The surface that this binder covers on the Activator of hsp90 ATPase 1 family protein from Toxoplasma gondii is made of helices, neighbouring loops and a few strand residues. It mixes aromatic and aliphatic side chains with polar and charged ones.

The target sequence, which may be a single domain of the protein: MATQICVEELFAVPAHVLYEAFLDPHQMMRVGLGAPAEIDPKVGGRFSWFNKSIEGEITALTPNKEIQEKWRFAEWEPMVYSDVKMKFDAEESDTTRLTIEQSGIPLTDKFGNGNCDVRVREGWRQHILDRFEKVLGYPRQK

The starting design, a 70-residue minibinder: MEEEIELSEEEEKVYKEIKKLAKKYAKKKGIHINSSQYEMIFPSDDEEAKLAAKFLAENGLKDWYKEYLE

All structures and outcomes here are computational predictions, and none has been tested by experiment.

At the start, the binder's second helix sets M40 among target F50, I54, F73, G123, H127 and I128. Its third and fourth helices cover target L33 and V135, and its first helix reaches target Q126. Each design applies one or more edits to the baseline, meaning the best design so far. Edits always name binder residues.

## Design 1: K29H

K29, in the binder's first helix, only grazes target Q126. With histidine in its place, predicted binding goes up, and K29H enters the baseline. The histidine makes no lasting contact with the target, so the contacts do not explain the gain.

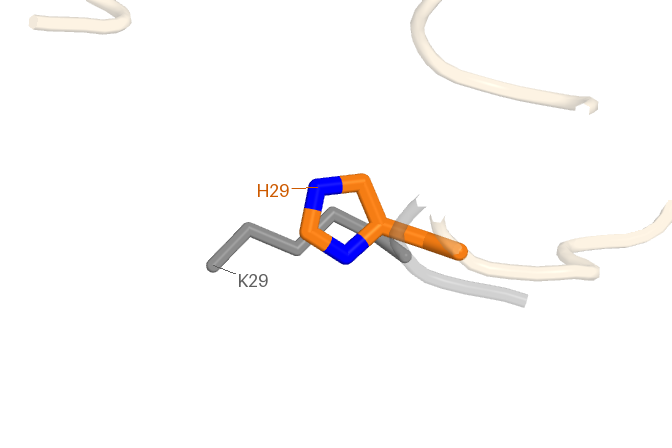
K29H, with the old side chain in gray and the new in orange; target residues, blue in the close-ups, are too distant to appear here. In every panel, a dashed line is a polar contact in that particular model; the description keeps to bonds found in a majority of the models.

## Design 2: S36P

S36, in the binder's second helix, hydrogen bonds to the backbone of target S53, rests against target F73 and uses its own backbone to bond with target E75. Relative to the baseline, S36P is predicted to make a poorer binder, and it is dropped.

Proline lies against target S53, F73, A74 and E75 without forming hydrogen bonds. It has neither a hydroxyl nor a backbone NH, and packing alone probably cannot make up for them.

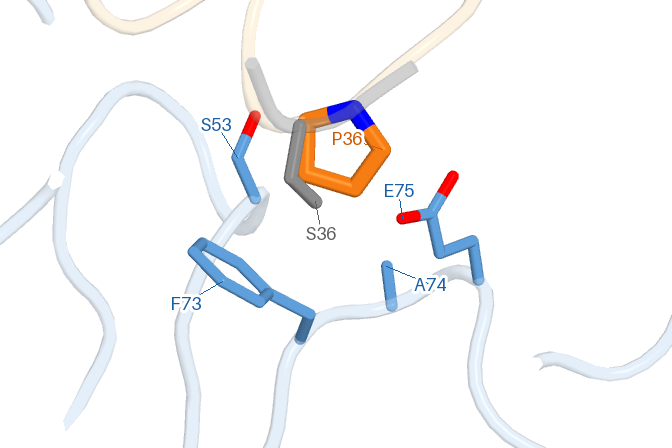
S36P beside target S53, F73, A74 and E75.

## Design 3: E48L and Y68K

E48, in the binder's third helix, touches target A35 and hydrogen bonds to target N51. Y68, in its fourth helix, bonds to target H127 and the backbone of target Q126. The paired edits give a large gain in predicted affinity, and both are carried forward.

The leucine sits against target P36 and N51. The lysine hydrogen bonds to both backbone and side chain of target Q126 and forms a salt bridge with target D130. The new charge pair and the nonpolar cover for the target's proline are both plausible reasons, but their shares cannot be separated.

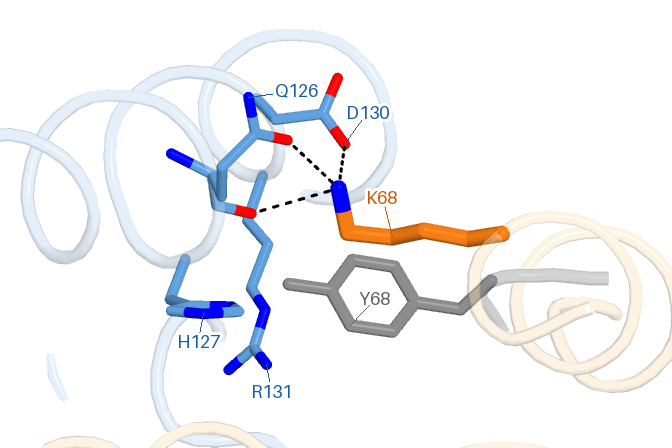
Y68K with target Q126, H127, D130 and R131.

## Design 4: Q37E

Q37, in the binder's second helix, leans on target R119. The prediction is that Q37E renders the binder more potent at binding the target, and the edit joins the baseline.

Glutamate keeps that contact, adds a salt bridge to the arginine and hydrogen bonds to target H127. The two side chains are nearly the same shape, so the gain probably comes from placing a carboxylate between a positive charge and a hydrogen bond partner.

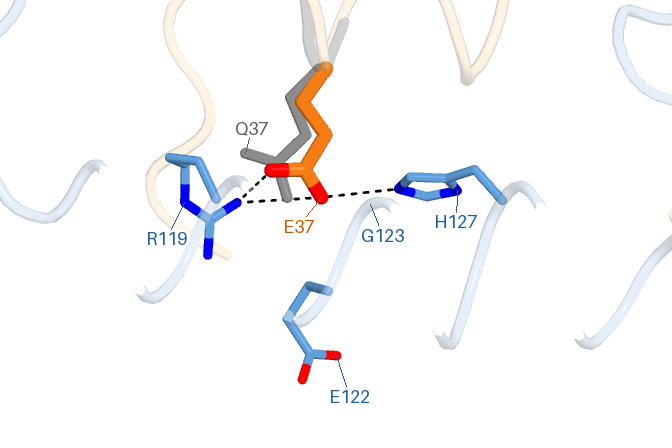
Q37E with target R119, E122, G123 and H127.

## Design 5: I41D

I41, in the binder's second helix, rests against target H127. The I41D variant's predicted affinity decreases sharply, and the baseline stands.

Aspartate hydrogen bonds to target H127 and forms a salt bridge with target R131, but the binder shifts its pose. Binder E37 loses its bond to target H127, and binder H32 and N34 lose packing contacts. The new polar interactions seem to come at the expense of the surrounding fit.

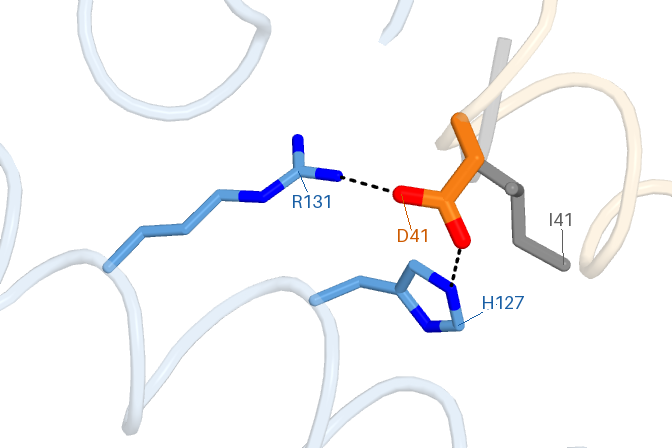
I41D beside target H127 and R131.

## Design 6: N34K

N34, in the loop between the binder's first two helices, touches target F111 and hydrogen bonds to target N113. With N34K, predicted binding stays put, and the edit is not kept. Lysine finds no stable partner on the target, which suggests that the asparagine's contacts contribute little.

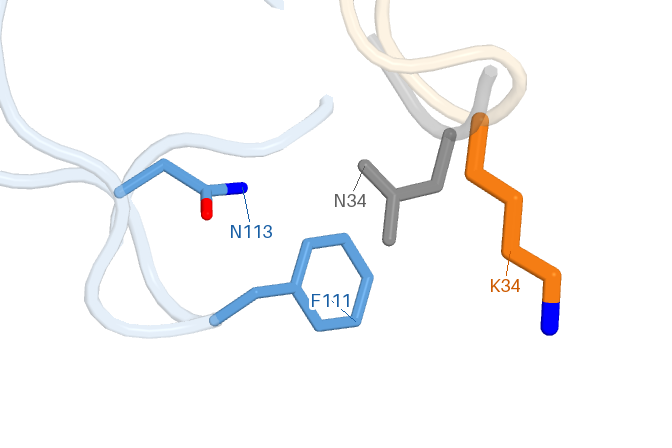
N34K near target F111 and N113.

## Design 7: I41L

This edit swaps binder I41, which lies against target H127, for its isomer leucine. Relative to the baseline, I41L makes an equivalent binder in the prediction, so isoleucine stays.

Leucine meets the same histidine, and the backbones of binder H29 and G30 gain hydrogen bonds to target R119 without evident benefit. An aliphatic side chain of this size appears to supply what aspartate does not.

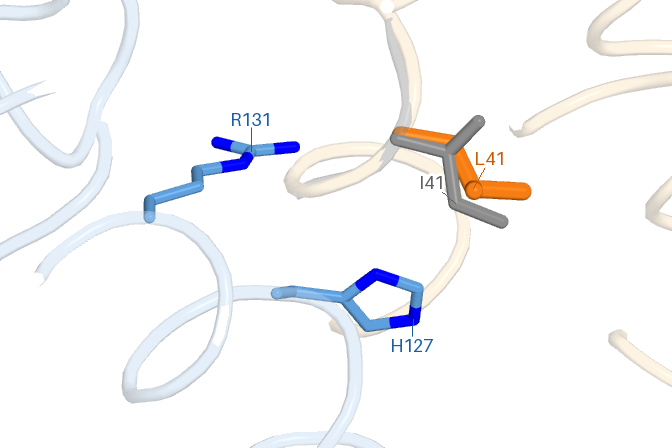
I41L beside target H127 and R131.

## Design 8: A52M

A52, in the binder's third helix, only just reaches target L33. The A52M variant shows no real change in computed affinity and is not adopted.

Methionine packs against target L33, while binder F55 gains contact with target G34 and binder W64 with target R131. The extra packing may be redundant, since binder F55, L56 and Y65 already cover that leucine.

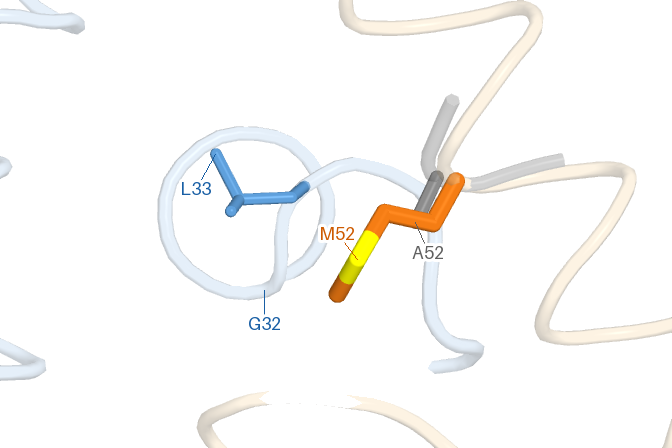
A52M next to target G32 and L33.

## Design 9: H32D

H32, in the binder's loop, rests on target N113. H32D is expected to leave the binder about equally potent at binding, and the baseline keeps histidine.

Aspartate holds the contact and adds a hydrogen bond to target N113. That bond may be worth little more than the bonds to water that it replaces.

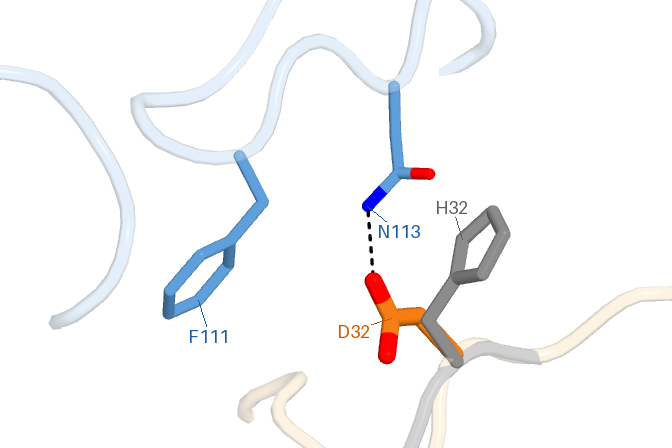
H32D near target F111 and N113.

## Design 10: L61D

L61, in the binder's fourth helix, makes a nonpolar contact with target V135. The L61D variant's predicted affinity falls steeply, and the edit is discarded.

The binder can no longer be placed on the target with confidence, so no new contacts can be described. A carboxylate is probably costly to bury against valine, and it may also disturb the binder's own packing.

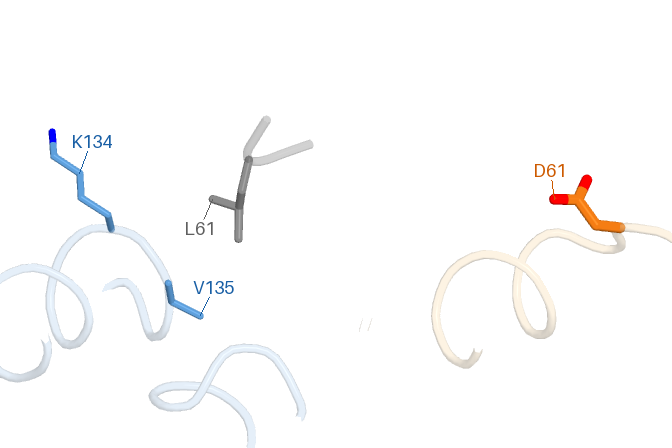
L61D, laid onto the baseline's pose, with target K134 and V135.

## Design 11: I31Y

I31, in the binder's loop, merely brushes target R119. With I31Y, modelled binding goes down a long way, and isoleucine is retained.

Tyrosine packs against target R119, while binder E37 loses both its hydrogen bond and its packing with target H127. The bulky ring may crowd the site where the glutamate links those two target residues.

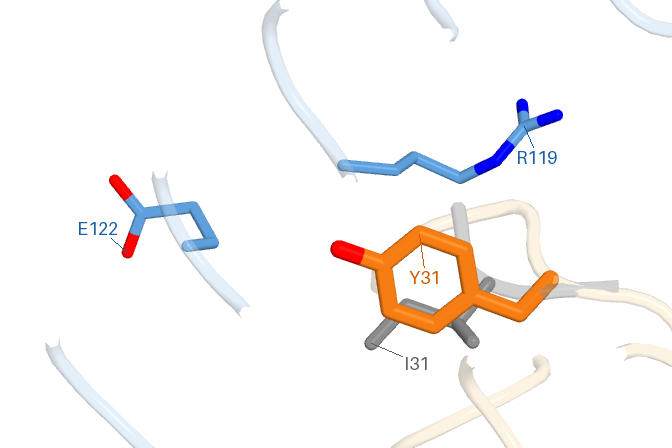
I31Y beside target R119 and E122.

## Design 12: H32K and I41F

H32 in the binder's loop touches target N113, and I41 in its second helix touches target H127. Together, H32K and I41F make a much poorer predicted binder than the baseline, and neither is kept.

The lysine hardly reaches target N113. The phenylalanine still meets target H127, but binder E37 loses its hold on that histidine and binder N34 leaves target F111. Crowding by the ring is a plausible cause, though the lysine's part is not isolated.

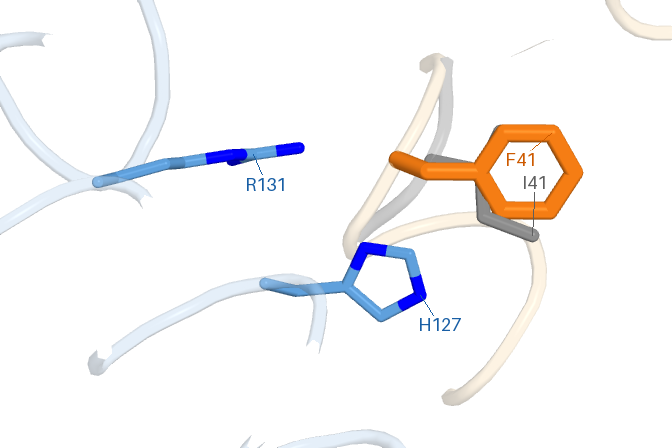
I41F beside target H127 and R131.

## Design 13: S36N

In the current baseline, binder S36 hydrogen bonds to the backbones of target S53 and A74, touches target F73, and bonds to target E75 through both side chain and backbone. For S36N the prediction is a large loss in affinity, so serine stays.

Asparagine touches target S53 and E75, but only its backbone bond to the latter survives. As with proline, the hydroxyl's bonds are gone, which suggests that the site needs serine's small size and geometry as well as its polarity.

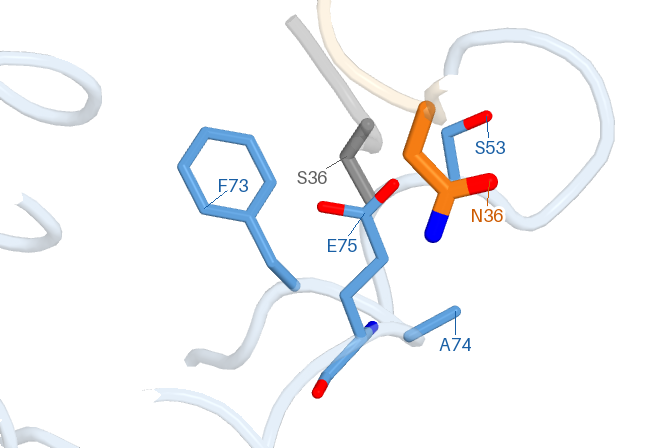
S36N with target S53, F73, A74 and E75.

## Design 14: N34M and L48V

N34 in the binder's loop contacts target F111 and N113, while L48 in its third helix lies against target P36 and N51. As modelled, N34M with L48V renders the binder far less potent at binding, and the baseline is unchanged.

Methionine has no settled contact. Valine touches target A35, P36 and N51, and the nearby packing rearranges, with binder L51 leaving target G34 and binder Y65 leaving target L33. Since N34K gives up the same loop contacts harmlessly, the shorter, branched valine is a suspect, but neither edit is tested alone.

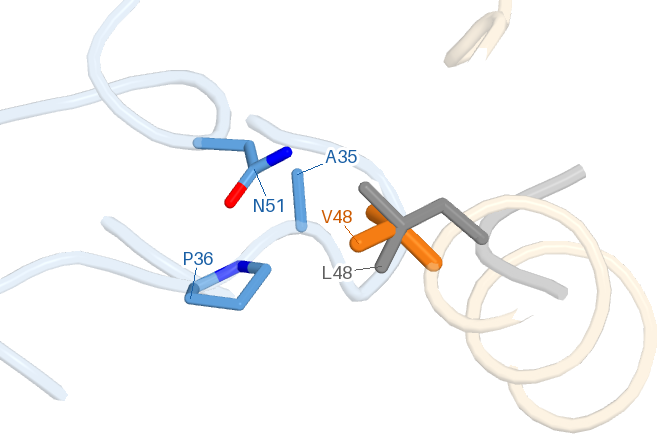
L48V with target A35, P36 and N51.

## Design 15: E37Q and M40L

Both edits fall in the binder's second helix, where E37 links target R119 and H127, and M40 fills the pocket lined by target F50, I54, F73, G123, H127 and I128. The variant's computed affinity decreases, and both edits are dropped.

Glutamine hydrogen bonds to target R119 but lacks the salt bridge and the bond to target H127. Leucine occupies most of the pocket without reaching target I128. Undoing Q37E could account for the loss, so the leucine's own cost is uncertain.

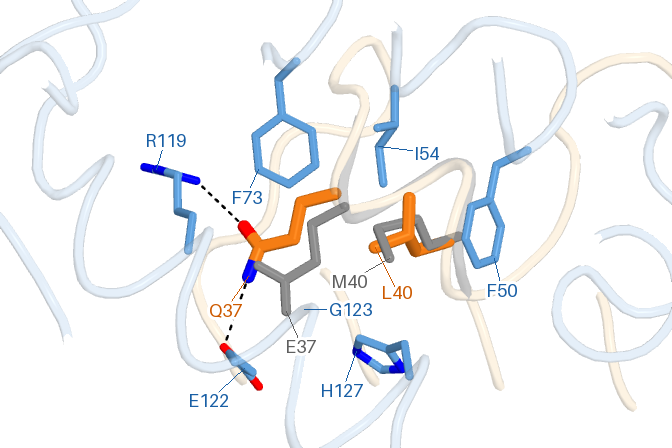
M40L and E37Q among target F50, I54, F73, R119, E122, G123 and H127.

## Design 16: Y25L and H32N

Y25, in the binder's first helix, lies against target H127, and binder H32 against target N113. With Y25L and H32N, predicted binding goes down heavily, and the pair is set aside.

Leucine scarcely reaches the histidine, and asparagine has no persistent contact. Binder E37 also parts from target H127, and binder N34 from target F111. Because position 32 tolerates aspartate, the missing tyrosine ring is the likelier cause, although this design cannot establish that.

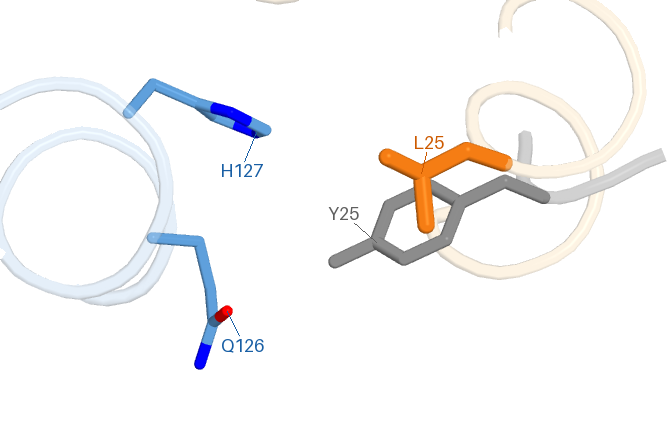
Y25L near target Q126 and H127.

## Design 17: M40W

Binder M40 sits in the largely nonpolar pocket around target F50, I54 and F73, with its backbone bonded to target R131. Relative to the baseline, M40W is predicted to make a far poorer binder, and methionine remains.

Tryptophan keeps the pocket contacts and also reaches target W71, V120 and W124. However, binder S36 loses its bond to the backbone of target S53, and binder E37 comes close to the like-charged target E75. The large ring apparently fits only by displacing its neighbours on the helix.

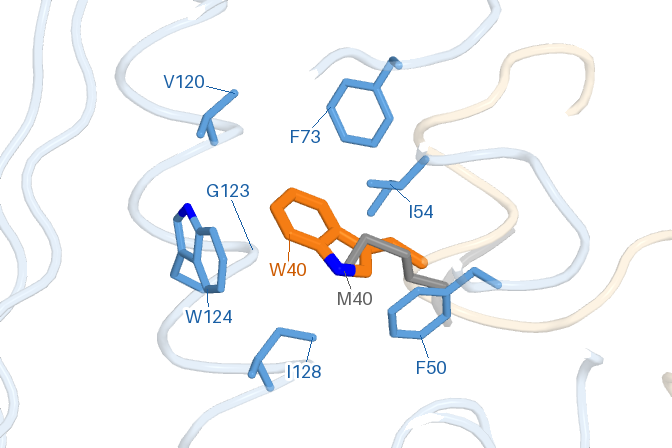
M40W among target F50, I54, F73, V120, G123, W124 and I128.

## Design 18: Y25L and Y65I

Binder Y25 rests on target H127, while Y65, in the binder's fourth helix, touches target L33 and hydrogen bonds to target R131. Y25L with Y65I gives a large loss in predicted affinity and is not carried forward.

Neither new side chain stays in touch with the target, and binder E37 again separates from target H127. The aliphatic replacements probably lack the reach of tyrosine, and isoleucine has no hydroxyl to offer the arginine. Both designs containing Y25L fare badly, so the separate cost of Y65I is unknown.

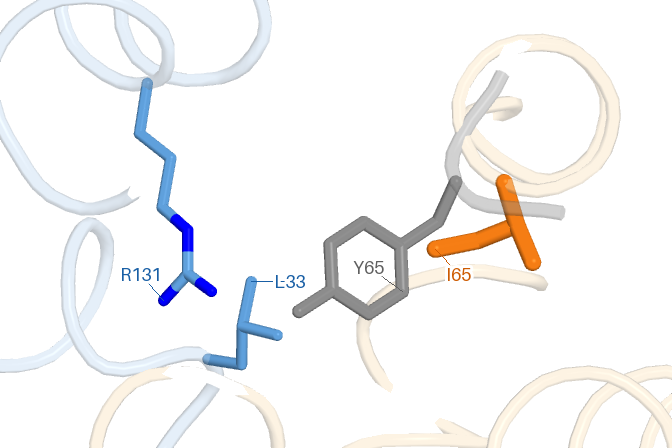
Y65I with target L33 and R131.

## The best design

The best design overall is design 4, which carries K29H, Q37E, E48L and Y68K. It is predicted to bind far better than the starting design, and its interface is modelled with confidence.

Its sequence: MEEEIELSEEEEKVYKEIKKLAKKYAKKHGIHINSSEYEMIFPSDDELAKLAAKFLAENGLKDWYKEKLE

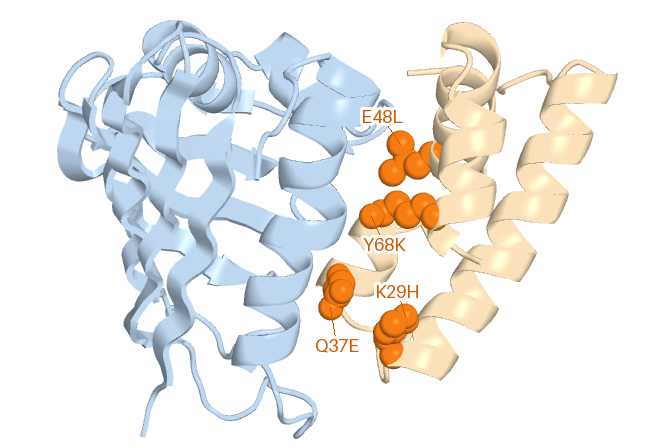
The whole final complex, with the target in pale blue, the binder in pale orange and the side chains that differ from the start as orange spheres.

## What the target wants

The predictions favor an interface centred on the binder's second helix. Position 36 calls for serine, whose small hydroxyl bonds to the target's backbone, and position 37 for glutamate, which links target R119 and H127. Methionine at 40 suits the nonpolar pocket, and isoleucine or leucine at 41 suits target H127. Many of the poorest designs lose the bond from binder E37 to that histidine, so it is worth checking after any nearby edit.

Around this centre, the predictions favor nonpolar cover for target L33 and V135, including leucine at binder position 61. They also favor leucine at 48, lysine at 68 facing target D130, and tyrosines at 25 and 65, though the evidence for these binder positions comes only from paired edits. Histidine is preferred to lysine at 29 for no visible reason, while positions 32, 34 and 52 each accept a substitution with little predicted effect.

The binder edits to avoid are aspartate at 41 or 61, proline or asparagine at 36, and large rings at 31, 40 and possibly 41. Several of these add contacts of their own and still lower predicted affinity, so a new contact is best judged together with what its neighbours lose.